Student: How does a binder hold a surface where greasy phenylalanines and leucines lie among charged lysines and arginines? The target is an FAD-dependent blue-light sensor from Mucilaginibacter auburnensis, and the binder is a nanobody, numbered sequentially along its chain.

Target: MFPCLKVKPRVFSKDKVLFMADPVNFIIYFSKALNLMTDPELQFLLEQSRRNNMAGNVTGMLLYLEGRFLTNIEGRFMQLLEGPEPEVTKIFNSIKQDDRHDKIILLKQGLLEQRLFDKWSMGFKKIAAGQTGDIPGFFNVDAGFLEQHMRHEQHEVLNFFRSFYTINNEKPFF

Starting nanobody: QVQLVETGGGLVQPGGSLRLSCTASGFTYDFMLMTWYRQAPGKQRELVAVIFVPFGETNYTDSVRGRFTISRDNTKNMVYLQMNSLKPEDTAVYYCNVQSNDSWGQGTQVTVSS

Predicted starting complex, target first:
């Protein structure tokens, strides 16, 4: 008795990628920090997020950047999360309830053919604090930060991170 | 303080169109994030549309997707909201915002009445 093989044709549309593998769900958001993050608060956020994202097979990137807005220094977050839809949804619902930030704006969501990042990582840039190398586990936010952590595939969603870095780096205003 | 001035609201029949404008002033640098919100009587202010520059990526709340278009004039710190196929449930005061700022303008009233 020979087993019956089911072979489905490969299709190039995004709707048909599901026949080959589980889809990668993603979201990317922007938000305002309620207060400037201290080094211990950043370390706690890193450790908490790394643990939660690993448990859910969620990869991506979080940036925390400080900049001058009028006469004040303010912090902003941008994060991309990618992974299984139930896990990305669960984590984003928790993020929406998090009291470390508000004014959360979902910039984009959808499906990816493959992950953009191999792991979840975090970088930050403060105005009045010491070097980013003072806190273990963070990447340096420099001109190459994205290329150092992304896979080789380009995706338009990565332009949000490029814009966030570029505007903050060239003019220390938001 | 950032000064935000919204214009272009008015009374329109269902299926009609309006174009809202927002001027952001009070300083000389560009904004990377610009948004439109709306608030109907007795309801909370809700996000309607967002544009993120310089690449011009946009997003919309589901109830307006395909009907509303946010855009920016990069040279003037002006933000627009083109509203087509207007429905009575679009009736609200519309506000613009920049950089998720805490400051708000007076808004502009949009009324869609049969």
């Amino acid at each position: 008795m020979f087993p019956c093989l089911k072979v489905k044709p490969r299709v190039f549309s995004k709707d048909k990628v599901l026949f080959m593998a589980d889809p990668v769900n993603f979201i990317i958001y922007f938000s305002k920090a309620l207060n400037l993050m201290t080094d211990p608060e950043l370390q706690f956020l890193l450790e908490q997020s790394r643990r939660n994202n690993m448990a859910g097979n969620v990869t991506g990137m979080l940036l925390y950047l400080e900049g001058r807005f009028l006469t004040n220094i303010e912090g902003r977050f941008m994060q991309l999360l990618e992974g299984p839809e139930p896990e990305v949804t669960k984590i984003f619902n928790s993020i929406k309830q998090d009291d470390r930030h508000d004014k959360i704006i979902l910039l984009k969501q959808g499906l990816l053919e493959q992950r953009l990042f191999d792991k979840w990582s975090m970088g930050f840039k403060k105005i009045a604090a010491g070097q980013t190398g003072d806190i273990p586990g963070f990447f340096n936010v420099d001109a190459g930060f994205l290329e150092q952590h992304m896979r080789h595939e380009q995706h338009e969603v990565l332009n949000f991170f490029r814009s966030f870095y570029t505007i903050n780096n060239e003019k220390p205003f938001f | 303080q950032v000064q935000l001035v919204e214009t272009g609201g008015g009374l329109v029949q269902p299926g009609g169109s309006l174009r809202l404008s927002c001027t952001a002033s009070g300083f000389t640098y560009d904004f990377m994030l610009m948004t439109w919100y709306r608030q109907a009587p007795g309801k909370q202010r809700e996000l309607v549309a967002v544009i993120f520059v310089p690449f011009g990526e946009t997003n919309y709340t589901d109830s307006v997707r395909g009907r509303f278009t946010i855009s920016r004039d990069n040279t003037k710190n002006m933000v627009y909201l083109q509203m087509n196929s207007l429905k009575p449930e679009d009736t609200a005061v519309y506000y613009c915002n920049v950089q998720s700022n805490d400051s708000w303008g007076q808004g502009t009233q949009v009324t869609v009445s049969s």

Tutor: It has to cover the nonpolar patches without burying charges unpaired. All structures and binding effects here are computed, with no experimental measurements.

Student: Would changing the binder's CDR3 asparagine 101 to glycine strengthen its grip?

Tutor: No, the predicted grip is far weaker. Asn101 rests against target Phe69, and with glycine there is no reliable pose. Removing the side chain may both sacrifice that contact and loosen the loop.

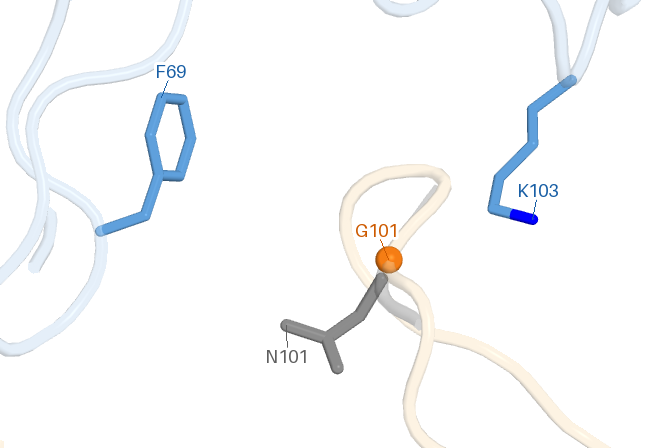
Asparagine 101 to glycine near target Phe69 and Lys103, with the old side chain gray, the new orange and the target blue. Dashes in these pictures mark polar contacts in a single prediction; the text counts only contacts that most of the models share.

Student: What would you anticipate from phenylalanine 52 to leucine, glutamate 57 to arginine and asparagine 59 to tryptophan in CDR2?

Tutor: A steep predicted decline, with no dependable pose. Phe52 lies against target Phe30, Met78 and Phe160, Glu57 pairs with target Lys108, and Asn59 hydrogen-bonds to target Leu106's backbone. Arginine might repel that lysine, but no change is isolated.

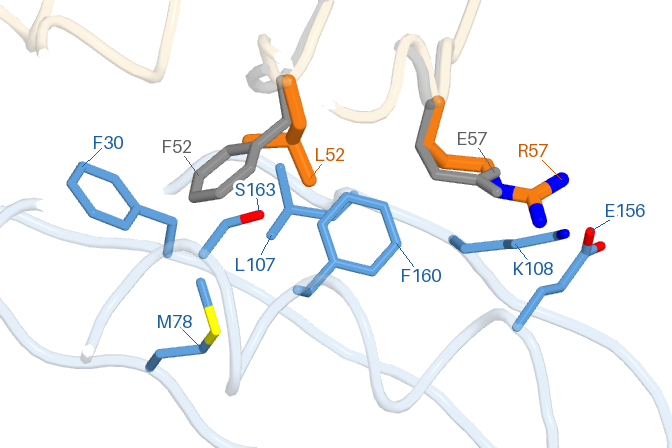
Phenylalanine 52 to leucine and glutamate 57 to arginine, overlaid on the earlier pose near target Phe30, Met78, Lys108 and Phe160.

Student: True or false: phenylalanine 31 to leucine and threonine 35 to leucine in CDR1, plus threonine 58 to phenylalanine in CDR2, would cost binding.

Tutor: True, much predicted binding is lost, along with any trustworthy pose. The original residues only graze the target, so their contacts don't explain it.

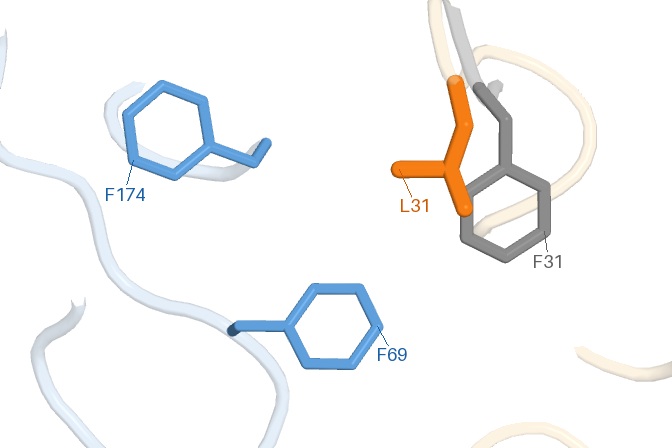
Phenylalanine 31 to leucine, overlaid on the earlier pose near target Phe69 and Phe174.

Student: Is aspartate 102 to glutamate in CDR3 harmful or helpful?

Tutor: Very harmful, the prediction says. Asp102 forms a salt bridge with target Lys103. Glutamate keeps the charge yet yields no convincing pose, so its extra length may fit this particular design poorly.

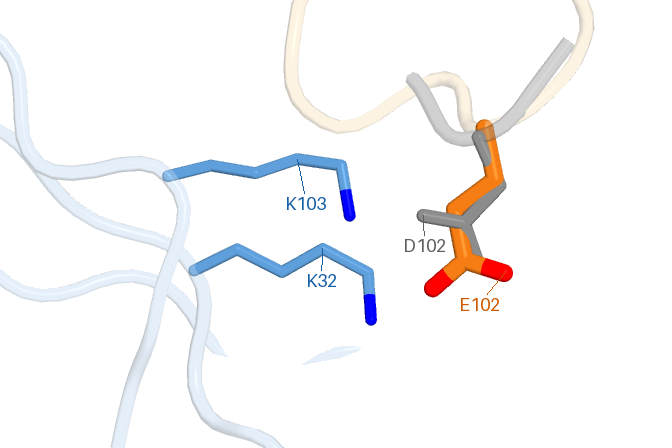
Aspartate 102 to glutamate, overlaid on the earlier pose near target Lys32 and Lys103.

Student: Tell me what methionine 32 to phenylalanine, glutamine 99 to glutamate and aspartate 102 to glutamate together do to affinity.

Tutor: They raise predicted affinity, and this candidate becomes the working design. The pose shifts. In CDR1, Phe32 keeps methionine's contacts with target Phe30, Phe164 and Ile167, loses Phe174, and adds Phe69 and Arg76. In CDR3, Glu99 forms a salt bridge with target Arg76, where glutamine's backbone made a hydrogen bond. Glu102 only brushes target Lys103, while binder Tyr29 gains a backbone hydrogen bond to target Leu70. Aromatic packing and charge pairing plausibly help, though neither can be credited separately.

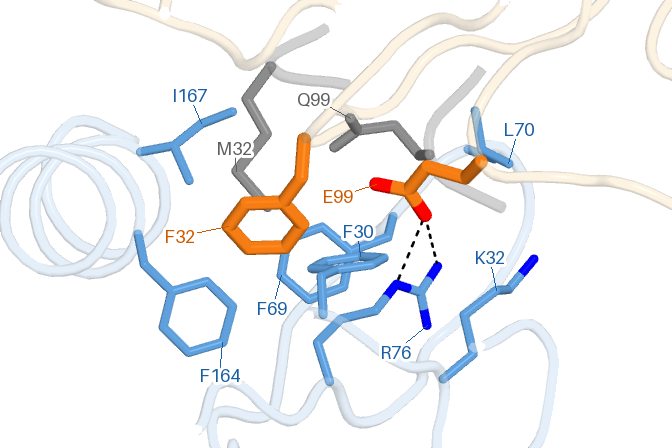
Methionine 32 to phenylalanine and glutamine 99 to glutamate near target Phe30, Phe69, Arg76 and Phe164.

Student: How would you characterise the impact of glutamate 99 to threonine on the bound state?

Tutor: The modelled bound state is greatly destabilised, with no settled pose. Threonine is short and neutral, so it presumably cannot replace glutamate's pairing with target Arg76.

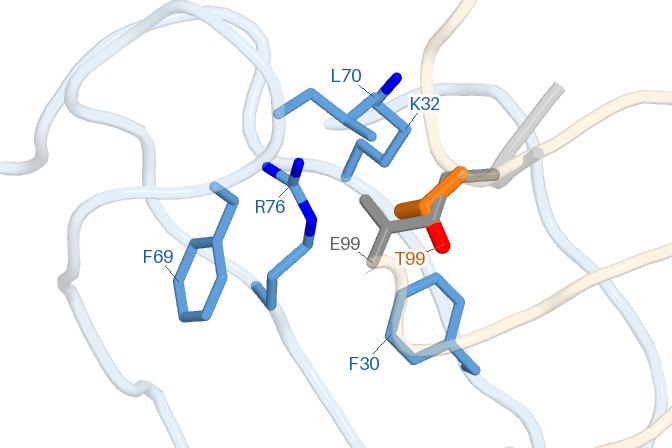
Glutamate 99 to threonine, overlaid on the earlier pose near target Phe30, Lys32 and Arg76.

Student: Would aspartate 30 to phenylalanine, asparagine 59 to isoleucine and serine 100 to threonine, one in each CDR, tighten the grip?

Tutor: No, the computed grip weakens sharply and no credible pose emerges. Asp30 pairs with target Lys171, Asn59 now hydrogen-bonds to target Leu107's backbone, and Ser100 touches target Lys103. Swapping polar groups for greasy ones may hurt, but the blame can't be divided.

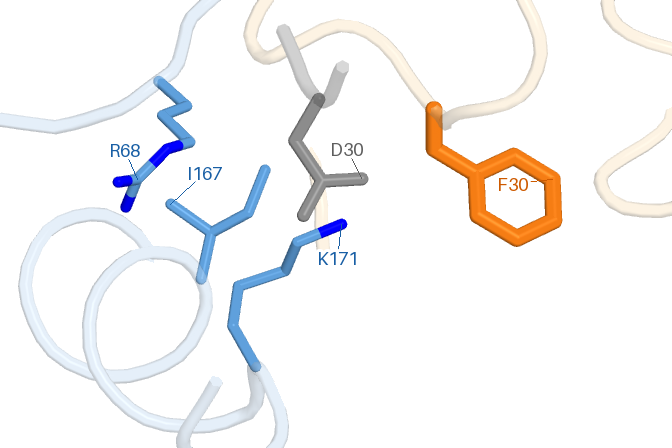
Aspartate 30 to phenylalanine, overlaid on the earlier pose near target Arg68, Ile167 and Lys171.

Student: If you tried tyrosine 29 to lysine in CDR1, what would you expect?

Tutor: A decline in predicted binding. Tyr29 lies along the target loop from Arg68 to Thr71, whereas lysine touches only Leu70 and loses the backbone hydrogen bond. Binder Phe32 also loses target Arg76 and Phe164. A broad ring probably steadies this region better than a flexible, charged chain.

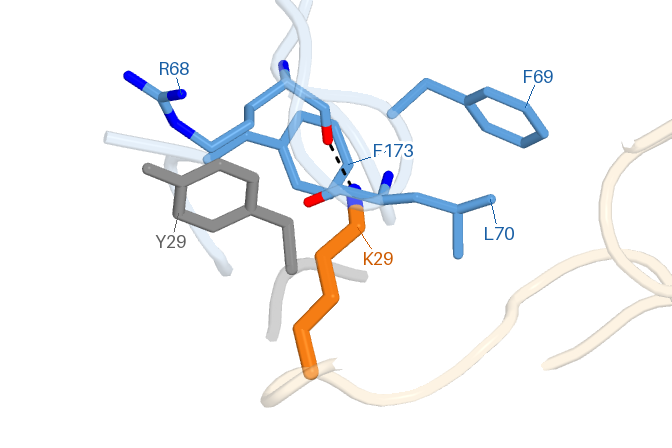
Tyrosine 29 to lysine near target Arg68, Phe69 and Leu70, with the old binder overlaid on the new pose.

Student: True or false: asparagine 101 to valine would sacrifice some binding.

Tutor: True, the predicted loss is large. Asn101 now just skims target Lys32 and Leu70, and valine skims Lys103 instead. Yet binder Tyr29 loses target Arg68, Phe69 and its bond to Leu70. Since glycine also fares badly, asparagine may help shape CDR3.

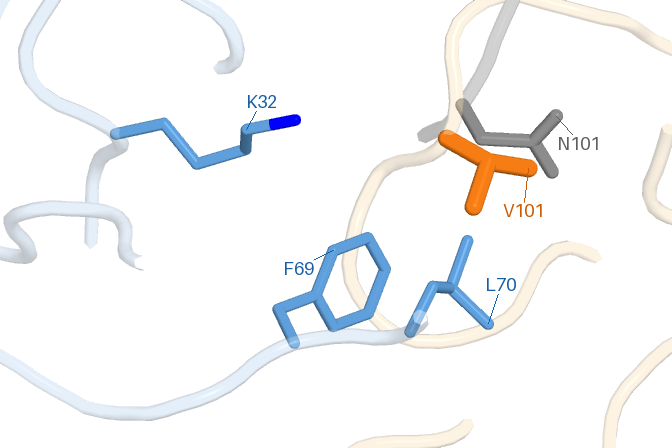
Asparagine 101 to valine near target Lys32, Phe69 and Leu70.

Student: Are threonine 28 to leucine, tyrosine 29 to methionine and phenylalanine 31 to leucine helpful or harmful together?

Tutor: Harmful to the modelled complex. All the original residues engage target Leu70, Thr28 and Tyr29 through backbone hydrogen bonds. Afterwards the pose shifts, Met29 has no lasting contact, and the leucines lie near target Lys171. Nonpolar character alone seems insufficient to hold CDR1 in place.

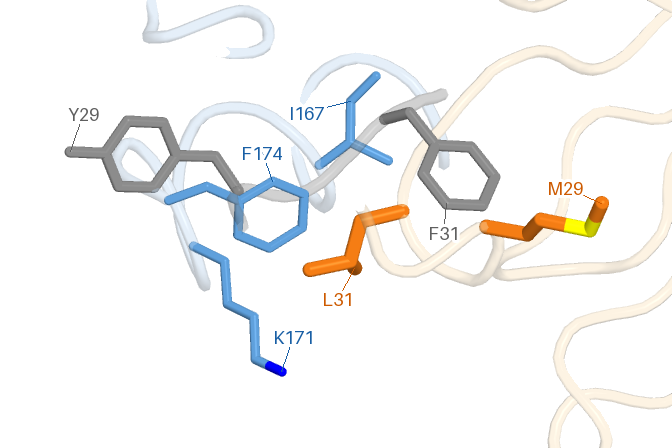
Tyrosine 29 to methionine and phenylalanine 31 to leucine near target Ile167, Lys171 and Phe174, with the old binder overlaid on the new pose.

Student: What does phenylalanine 55 to isoleucine in CDR2 do to affinity?

Tutor: It raises computed affinity, so this candidate becomes the working design. Phe55 sits against target Ser163 and Thr166, whereas isoleucine meets Asn159 and Phe160 on the same helix. Binder Phe52 loses target Phe30 and Phe164, but Val50 regains target Ile105, Glu57 its salt bridge with Lys108, and Asn59 its bond to Leu106. The smaller side chain may let CDR2 seat better.

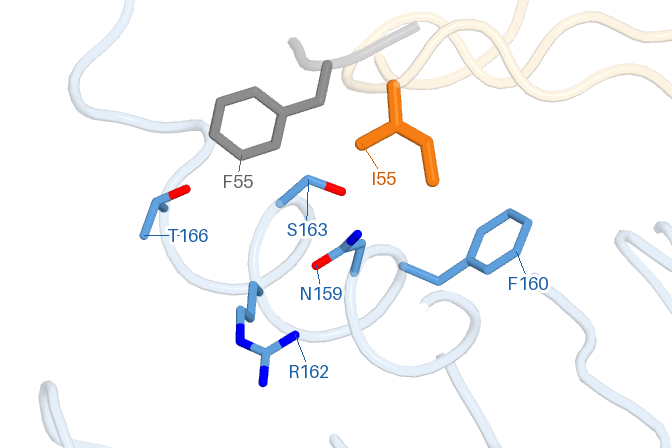
Phenylalanine 55 to isoleucine near target Asn159, Phe160, Ser163 and Thr166.

Student: How do phenylalanine 31 to lysine, phenylalanine 32 to tyrosine and valine 53 to isoleucine affect the bound state?

Tutor: They are predicted to destabilise it. Lys31 trades target Leu70 for a salt bridge with Glu170. Tyr32 touches target Phe69 and Leu70 but loses Phe30, Arg76, Phe164 and Ile167. Position 53 has no steady contact either way. The added hydroxyl may suit that greasy pocket poorly, though it isn't tested alone.

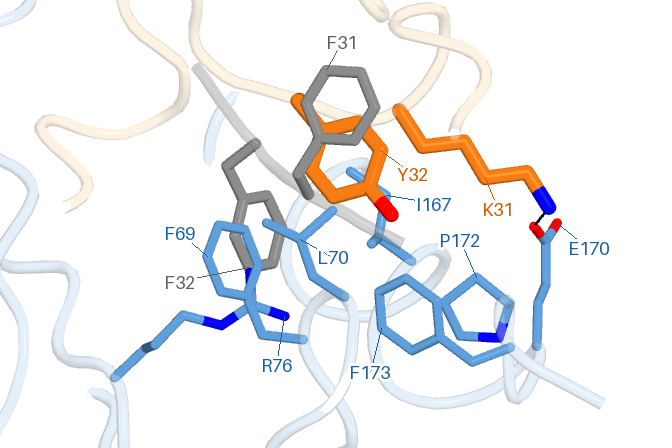
Phenylalanine 32 to tyrosine and phenylalanine 31 to lysine near target Phe69, Leu70, Ile167 and Glu170.

Student: Would glutamate 99 to asparagine strengthen the hold?

Tutor: No, the predicted hold is much weaker. The binder adopts a different pose, with Asn99 against target Thr166 and Ile167 and the Arg76 salt bridge gone. Like threonine, asparagine is shorter and uncharged, suggesting that reach, charge or both matter.

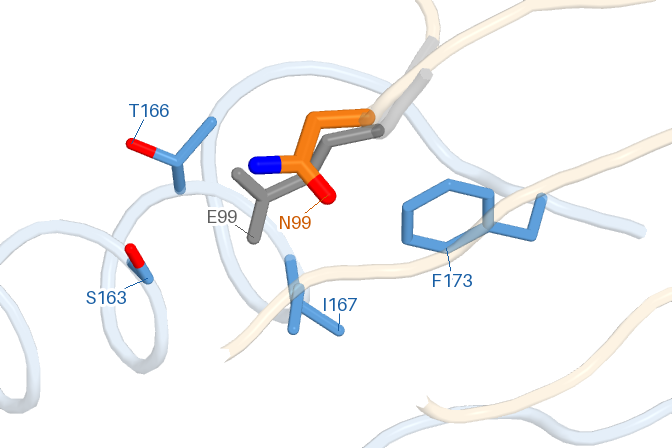
Glutamate 99 to asparagine near target Thr166 and Ile167, with the old binder overlaid on the new pose.

Student: What would you anticipate from phenylalanine 32 to leucine?

Tutor: A decline in computed binding. Leucine keeps target Phe30, Phe164 and Ile167 but misses Phe69 and Arg76, as methionine does in the starting design. Binder Phe27 also loses target Leu70. The phenyl ring apparently spans the pocket more fully.

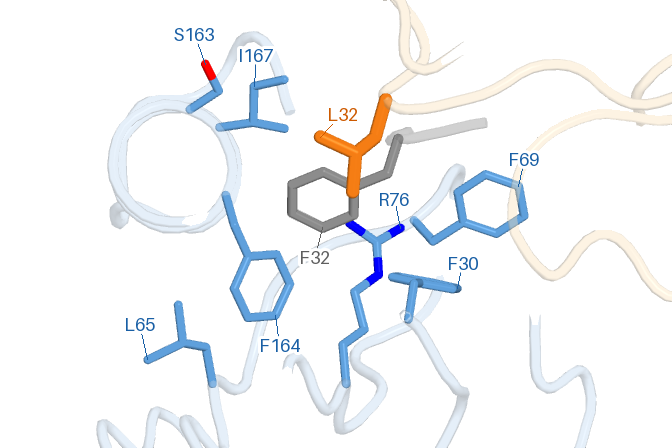
Phenylalanine 32 to leucine near target Phe30, Phe69, Arg76, Phe164 and Ile167.

Student: True or false: glycine 26 to leucine, phenylalanine 27 to alanine and leucine 33 to tyrosine in CDR1 would cost binding.

Tutor: True, predicted binding falls steeply and the pose shifts. Gly26 grazes target Thr71 and Phe27 covers target Leu70 and Phe174, but neither replacement keeps a steady contact. Tyr33 meets target Ile167 instead of Phe30 and Ile105. Lost nonpolar packing is a likely cause, though no single change can be blamed.

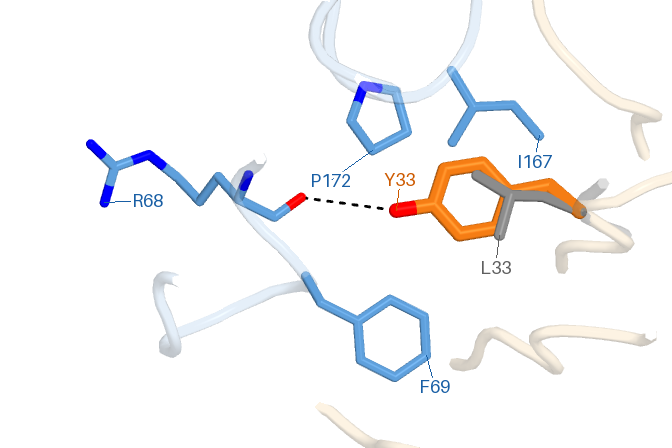
Leucine 33 to tyrosine near target Phe69 and Ile167, with the old binder overlaid on the new pose.

Student: Which design comes out best overall?

Tutor: The one carrying methionine 32 to phenylalanine, phenylalanine 55 to isoleucine, glutamine 99 to glutamate and aspartate 102 to glutamate. It is predicted to bind far better than the start, with a confidently modelled interface in which Glu102 pairs with target Lys103.

Final nanobody: QVQLVETGGGLVQPGGSLRLSCTASGFTYDFFLMTWYRQAPGKQRELVAVIFVPIGETNYTDSVRGRFTISRDNTKNMVYLQMNSLKPEDTAVYYCNVESNESWGQGTQVTVSS

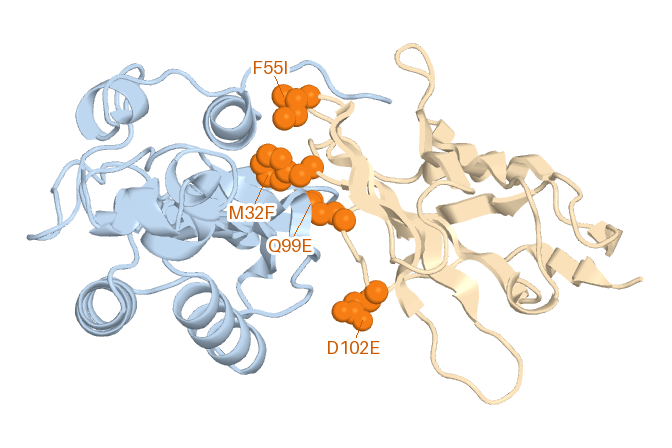
The whole final complex, with the target pale blue, the binder pale orange and side chains that differ from the start as orange spheres.

Student: So what does this target want from a binder?

Tutor: The predictions favor phenylalanine at binder position 32, among target Phe30, Phe69, Phe164 and Ile167, and glutamate at 99, facing target Arg76. They favor tyrosine at 29, along the target's Leu70 loop, and isoleucine over phenylalanine at 55, beside target Phe160.

The best design also keeps nonpolar Phe27, Phe31, Leu33 and Phe52, Asn59 for a backbone hydrogen bond, and Glu57 opposite target Lys108, although these are only varied in groups. Position 102 offers an acid to target Lys103, with the suitable length apparently depending on the surrounding design.

The predictions argue against leucine at 32, lysine at 29, short neutral side chains at 99, and glycine or valine in place of Asn101, even though that asparagine makes little contact.